Nanobody mutations on a Methylophilaceae S24/S26 peptidase domain

The nanobody covers a strand near the C-terminus of the target, a peptidase S24 and S26 domain protein from Methylophilaceae, along with the neighbouring loops. Hydrophobic side chains line this surface, with arginine, lysines and glutamates around them. The structures and binding effects described here are plausible, but all are computed and none is measured.

Target sequence: MNTFHQPAHPKILEVPTLNPLALPRPIYSGKVRAGQSRFPSPAQDYEQAELDLNKRLVRNPPATFFFTVSGDSMIGAGIFEGSTLVVDRSIKAKSTSIVVAMVEGELMVKRLYKRGAVVKLLSDNPAYAPITLTEGQELIIWGVVTYVINAAA

Starting nanobody: QVQLQESGGGLVQAGGSLRLSCAASRSLFGFSSTNWYRQPPGMQRELVATIRFDGSTDYADSVKGRFTISRDRARNTVYLQMNSLKPEDTGVYYCNAADDQLEDDTVYEYWGQGTQVTVSS

Backbone model:
């Protein structure tokens, strides 16, 4: 099977840990300018800014789910083979949302296009054609993708 | 499309109990909610009970405390346990699966064919 030519689809559903430890860590607020990089000085008071990734990524724990992605139809959105999706079922999808959707029982990761009665599921990869939904086809918007987590390689 | 099939209806005396089942042709995993509606004779269909994806439930005031909605994800089945039945509970009971995840309030709904419940005095 040719993994570079499969539509992106979610697999391996996971949920957030119950009652996770708070883990705030420093976040530096220094600006990074286009075309230049500077490290903030350690003497700056940037250490007063904190970030807890669980709080940023898991805003509504009962509605938050994680999927591992297989396939390459969404690489233009930074979603690759092995990416982890953070999906929030409490967020309503709008046109341009990246969604986990089910069409006729098949799960997929797509960009939603919705204008009135016209619904399309778009791939952020030119190798894949849009899926145009017609009246009578089953569509479920499973949830909205809020974050993509990629291991730096 | 998902297909929903209700069962467990019938004739029961007032004060009795029935358990309705709604079997789905595939997983209800992706739907926002699964619902029970009823249609009394000569009246409009009304919402009776809801179970949402996160397990939360809601009930019509007329059945609160007497009816319980539950689900078995392994069997793709949603139940309605109906206790302390009254003649007013008579009607056709429908299973409904709904997806309301769009910001523009579009709701996709799928219905079963219904099962008759008759409560005699």
């Amino acid at each position: 099977m040719n993994t570079f030519h499969q539509p992106a689809h979610p697999k391996i559903l996971e949920v957030p840990t119950l009652n996770p430890l708070a883990l705030p860590r420093p976040i530096y607020s220094g600006k990074v300018r286009a075309g230049q990089s500077r490290f903030p000085s350690p003497a700056q008071d940037y250490e007063q800014a904190e970030l807890d990734l669980n709080k940023r990524l898991v805003r509504n724990p009962p509605a938050t789910f994680f999927f591992t992605v297989s396939g390459d139809s969404m690489i233009g959105a930074g979603i690759f083979e092995g990416s982890t999706l953070v999906v929030d079922r409490s967020i309503k999808a709008k046109s341009t949302s990246i969604v986990v959707a089910m069409v006729e029982g098949e799960l997929m990761v797509k960009r939603l296009y919705k204008r009135g009665a016209v619904v399309k599921l778009l791939s952020d990869n030119p190798a894949y054609a849009p899926i145009t939904l017609t009246e009578g086809q089953e569509l479920i918007i499973w949830g909205v993708v809020t974050y993509v987590i990629n291991a730096a390689a | 499309q998902v297909q929903l099939q209700e069962s467990g209806g019938g004739l029961v005396q007032a004060g009795g109990s029935l358990r309705l089942s709604c079997a789905a042709s595939r997983s209800l995993f992706g739907f926002s909610s699964t619902n029970w509606y009823r249609q009394p004779p000569g009246m409009q269909r009304e919402l009776v009970a809801t179970i949402r994806f996160d397990g939360s439930t809601d009930y019509a005031d007329s059945v609160k405390g007497r009816f319980t909605i539950s689900r078995d994800r392994a069997r793709n089945t949603v139940y309605l346990q109906m206790n302390s039945l009254k003649p007013e509970d008579t009607g056709v009971y429908y299973c409904n699966a709904a997806d309301d995840q769009l910001e523009d309030d579009t709701v996709y709904e799928y219905w079963g064919q219904g099962t008759q419940v008759t409560v005699s005095s």

Numbering runs sequentially along each chain and follows no antibody scheme. The binder's CDR1 lies against target R89, I140 and W142, and CDR2 reaches target A63. CDR3 follows target L139 to I141 and extends to K92, K94 and K114. Every mutation is in the binder, and each mutant is built on and compared with the running best, initially the starting design.

Predicted affinity following Q101M, in CDR3, turns out higher. The glutamine hydrogen-bonds to the backbone of target R89 and rests against target I141. Methionine gives up that bond but lies against both residues, keeping the main-chain bond to target A93. A flexible, nonpolar side chain seems to suit this spot, and Q101M is carried forward.

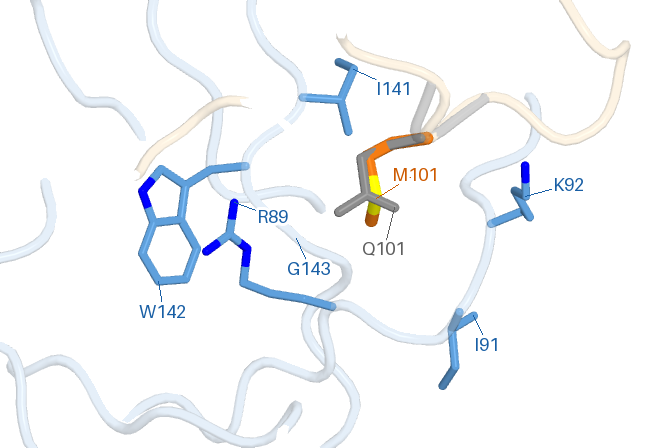
Q101M near target R89, K92 and I141, with the old side chain gray, the new one orange and target residues blue. These views use one predicted model apiece and draw its polar contacts as dashes; only those that persist from model to model count as bonds in the text.

With D99P in CDR3, modelled affinity falls far below the running best. The aspartate touches target I140 and I141 and hydrogen-bonds to the I141 backbone. The mutant cannot be placed reliably, so its contacts are unknown. Proline lacks a polar side chain and constrains the main chain, and either could upset the fit along this strand.

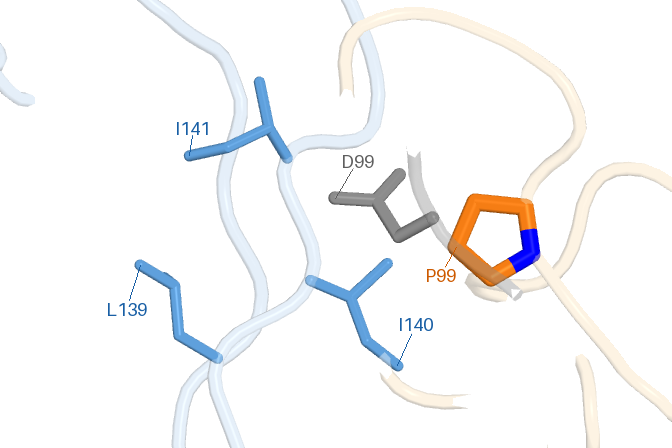
D99P beside target L139, I140 and I141.

F31E/Y108R is a large predicted setback. Binder F31, in CDR1, leans on target I140, and binder Y108, in CDR3, on target L139. No trustworthy pose emerges for the mutant. Putting charges against these hydrophobic residues is probably costly, though the blame cannot be divided between the two mutations.

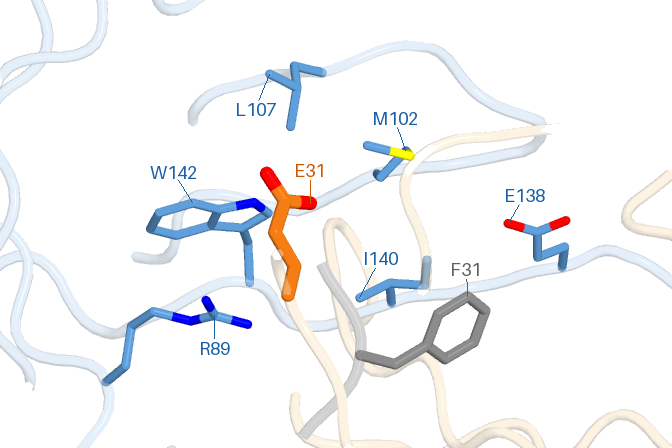
F31E near target R89, I140 and W142, with the mutant laid onto the earlier design's pose.

Computed affinity after R26H, in CDR1, is essentially unchanged. The arginine touches target G105 and forms a salt bridge with target E138. Histidine loses the bridge, but contacts target M102 and G105 and hydrogen-bonds to the G105 backbone. The exchange appears roughly even, and arginine stays.

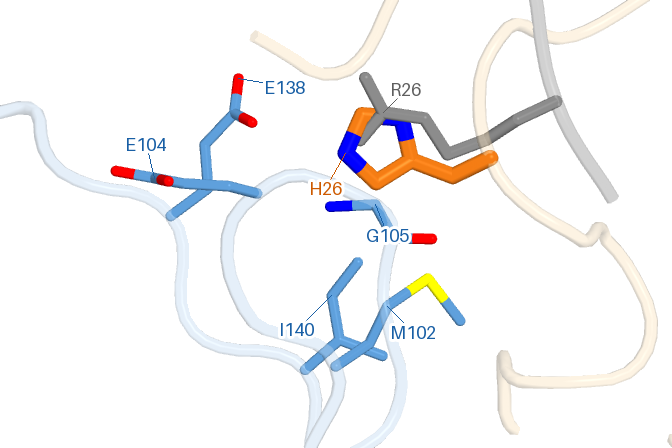
R26H among target M102, G105 and E138.

The CDR1 mutant F29L has lower predicted affinity than the running best. The phenylalanine sits against target F65 and W142. Leucine keeps the main-chain bond to target R89 but reaches neither ring, which suggests that hydrophobicity is not enough here without the size or flat face of an aromatic.

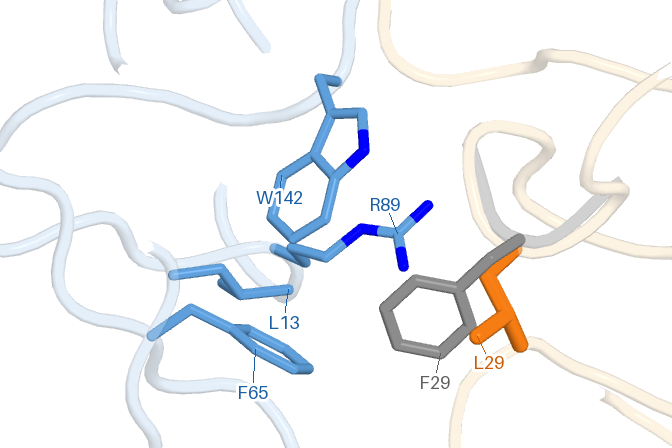
F29L near target F65, R89 and W142.

R26Y/D99N comes out as a predicted improvement. In place of the arginine's salt bridge, the tyrosine spreads across target M102, E104, G105 and I140 and hydrogen-bonds to E138 and the G105 backbone. The asparagine keeps the aspartate's contact with target I140 and its bond to the I141 backbone, without the charge. Elsewhere, binder Q1 and Y110 lose hydrogen bonds. The tyrosine's broad footprint is an attractive explanation, but neither mutation is tested alone. Both are carried forward.

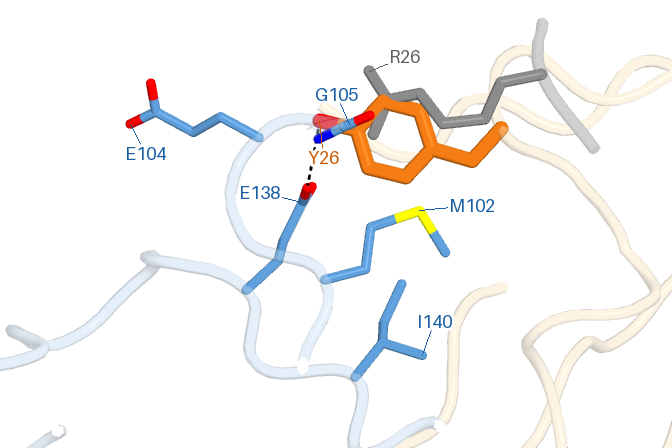
R26Y among target M102, E104, G105, E138 and I140.

After Y110F, at the end of CDR3, expected affinity is about the same. Either ring rests against target E138, so the hydroxyl seems to add little in this design. Tyrosine is retained.

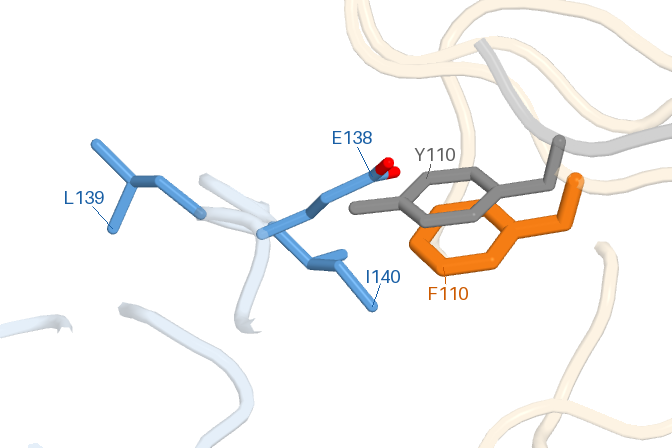
Y110F beside target E138 and L139.

Y110K gives a modelled affinity that matches the running best. Lysine trades the ring's contact with target E138 for a salt bridge. Binder F29 gains hydrophobic contacts, while binder V2 loses its hold on E138 and binder Y26 leaves target M102. These shifts may cancel, and the mutation is not kept.

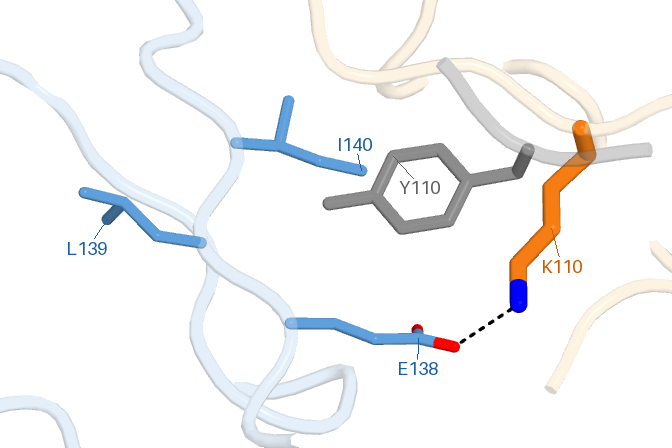
Y110K beside target E138 and L139.

For L102E, in CDR3, the prediction is a severe setback. The leucine lies against target K114 and I141. A glutamate might seem a natural partner for the lysine, yet the mutant has no dependable pose. The site probably calls for nonpolar contact with the lysine's hydrocarbon stem and the isoleucine.

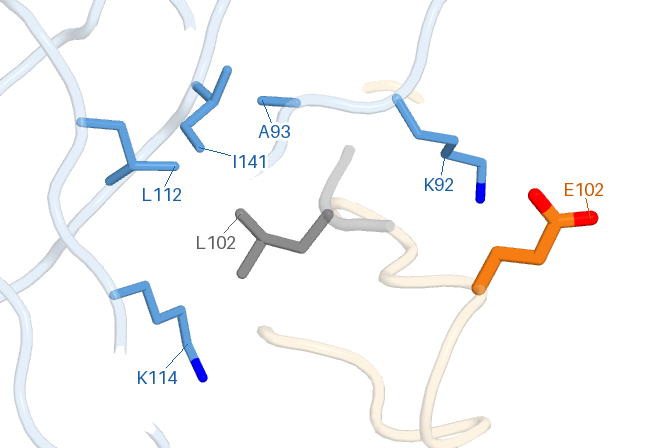
L102E near target L112, K114 and I141, with the mutant laid onto the earlier design's pose.

Predicted affinity following F53Y, in CDR2, hardly moves. Tyrosine preserves the phenylalanine's contacts with target A63 and R89 and also reaches target F65. The added contact brings no evident benefit, and phenylalanine stays.

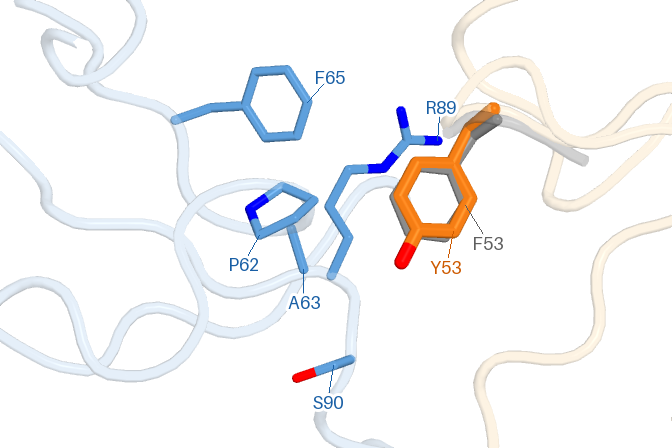
F53Y near target A63, F65 and R89.

With G30N in CDR1, computed affinity rises above the running best. Glycine offers only a main-chain hydrogen bond to target R89. Asparagine keeps it, and both lies against and hydrogen-bonds to target W142. The gain plausibly comes from engaging a tryptophan that glycine cannot reach, even though binder Y26 loses touch with target E104. G30N is carried forward.

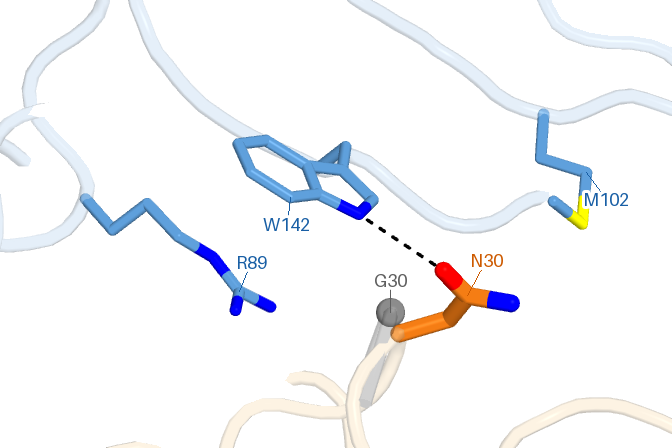
G30N beside target R89, M102 and W142.

F31L/E103M amounts to a large predicted setback. Leucine still touches target I140 and adds a main-chain bond to target R89. In CDR3, methionine reproduces the glutamate's contact with target K94 and its main-chain bond to target A93. The visible losses are nearby in CDR1, where binder Y26 gives up its hydrogen bonds to target G105 and E138, and binder F29 comes away from target W142. This mutant alone cannot say which mutation is responsible.

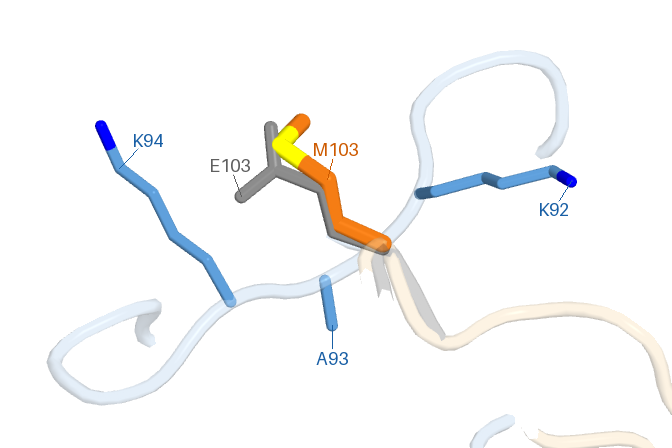
E103M beside target K92, A93 and K94.

Modelled affinity after F31I/Y110R is lower. Isoleucine only grazes target R89 and I140, where phenylalanine sits firmly against I140. Arginine adds a salt bridge to target E138, but lacks the bond that the tyrosine makes to the target L139 backbone in the running best. Binder Y26 again loses its hydrogen bonds, along with its contact with target M102. Poorer packing in CDR1 may contribute, but the two effects cannot be separated.

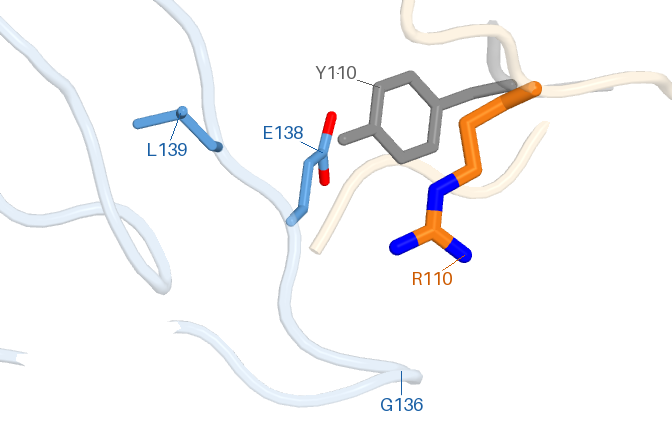
Y110R near target G136, E138 and L139.

F31L on its own drops predicted affinity far below the running best, so the earlier loss does not require E103M. Leucine contacts target I140 and bonds through its main chain to target R89, yet binder Y26 once more loses its bonds to target G105 and E138. The phenylalanine may help hold CDR1 in shape, besides touching the target.

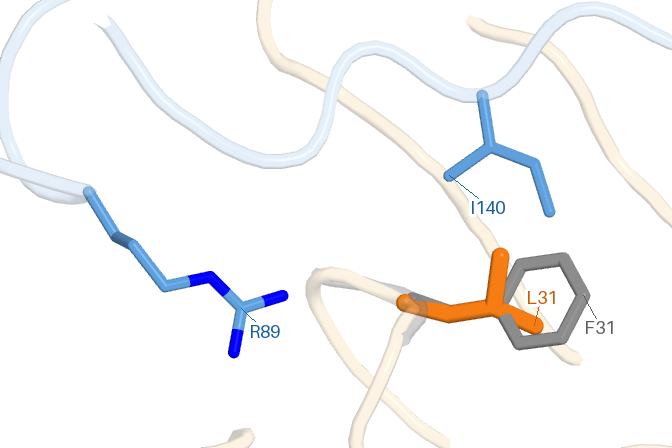
F31L beside target R89 and I140.

F31W is computed to be a major setback. Tryptophan keeps the contact with target I140, but in CDR3 binder N99 loses contact with target I141 and binder D100 loses its salt bridge to target K92. The larger ring may disturb the neighbouring loop. With smaller side chains also faring badly, the position seems to need phenylalanine's particular shape.

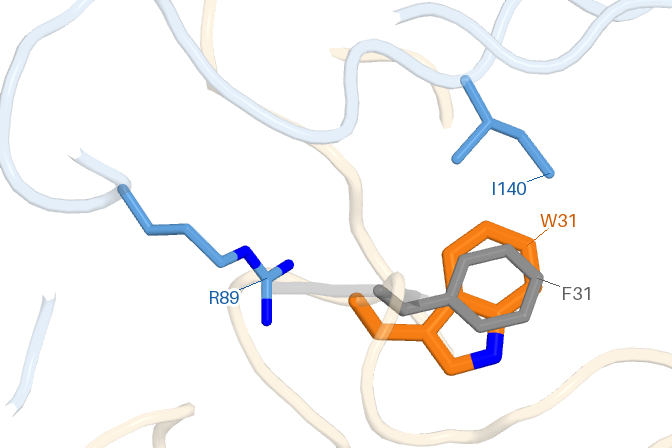
F31W beside target R89 and I140.

Expected affinity following L102S turns out much lower. Leucine rests against target K114, whereas serine scarcely reaches target K92, A93 or K114. Binder N99 also slips off target I141, and minor gains elsewhere do not compensate. Together with the glutamate result, this points to a need for nonpolar bulk.

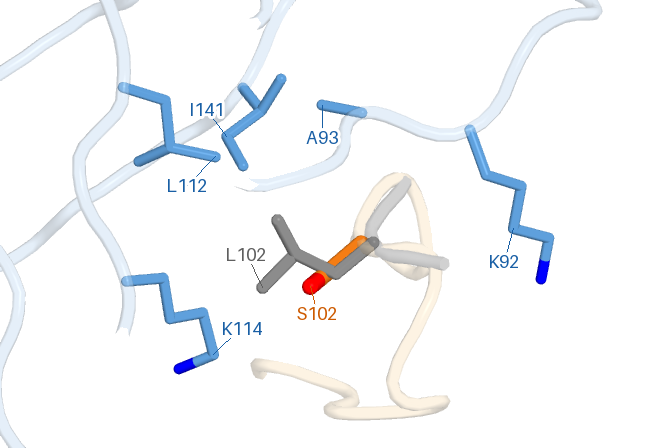
L102S near target K92, A93, K114 and I141.

With Y110N, predicted affinity decreases relative to the running best. Asparagine hydrogen-bonds to target E138, but loses the ring's packing there and the bond to the target L139 backbone. Binder Y26 also loses its bond to target G105. Since phenylalanine and lysine were tolerated in an earlier design, a short neutral side chain may simply offer too little, having neither a ring nor a charge.

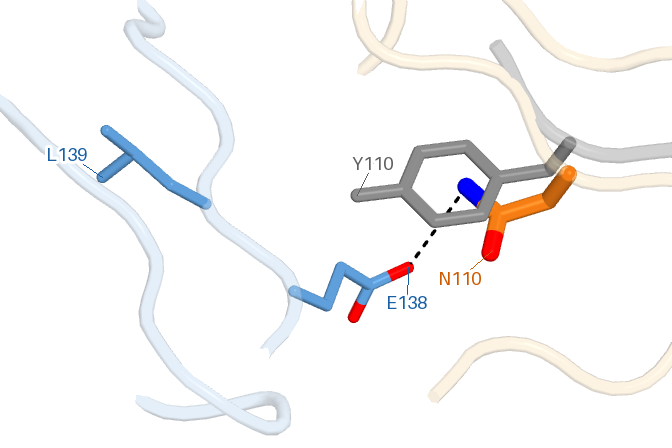
Y110N beside target E138 and L139.

D104S, in CDR3, is a modelled setback. The aspartate forms a salt bridge with target K114, which serine only brushes. Binder T106 loses its hydrogen bond and packing with the same lysine, suggesting that the charge pair steadies this part of the loop.

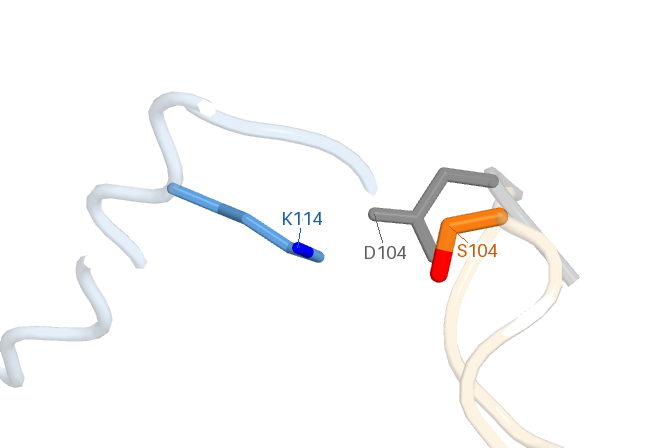
D104S beside target K114.

The best design overall is R26Y/G30N/D99N/Q101M. Its predicted binding is far better than that of the starting nanobody, and its interface is modelled with confidence.

Final nanobody: QVQLQESGGGLVQAGGSLRLSCAASYSLFNFSSTNWYRQPPGMQRELVATIRFDGSTDYADSVKGRFTISRDRARNTVYLQMNSLKPEDTGVYYCNAANDMLEDDTVYEYWGQGTQVTVSS

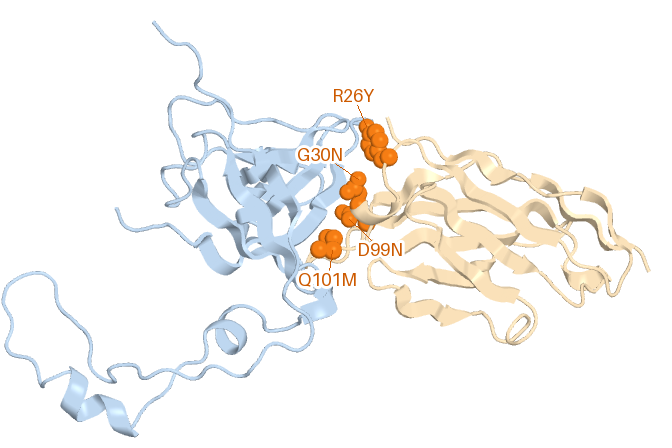
The final complex, with the target pale blue, the binder pale orange and the side chains that differ from the start as orange spheres.

The predictions favor a binder that covers the target's hydrophobic strand with closely fitted side chains. In CDR1, that means phenylalanine at binder position 31 against target I140, an aromatic at 29 against target F65 and W142, and asparagine at 30 to engage W142. In CDR3, they favor methionine at binder position 101 between target R89 and I141, and leucine at 102 with aspartate at 104, giving target K114 both a nonpolar neighbour and a counter-charge. Tyrosine at binder position 26, across target M102, G105 and E138, and asparagine at 99, bonded to the target I141 backbone, are supported only as a pair.

There is more latitude at binder position 53, which takes phenylalanine or tyrosine, and at 110, which takes either of those or lysine, though asparagine does worse. The predictions argue against proline at binder position 99, smaller or larger substitutes at 31, leucine at 29, polar or acidic residues at 102, and removing the charge at 104. A new salt bridge or an extra contact does not by itself improve predicted binding, especially when neighbouring residues lose their own.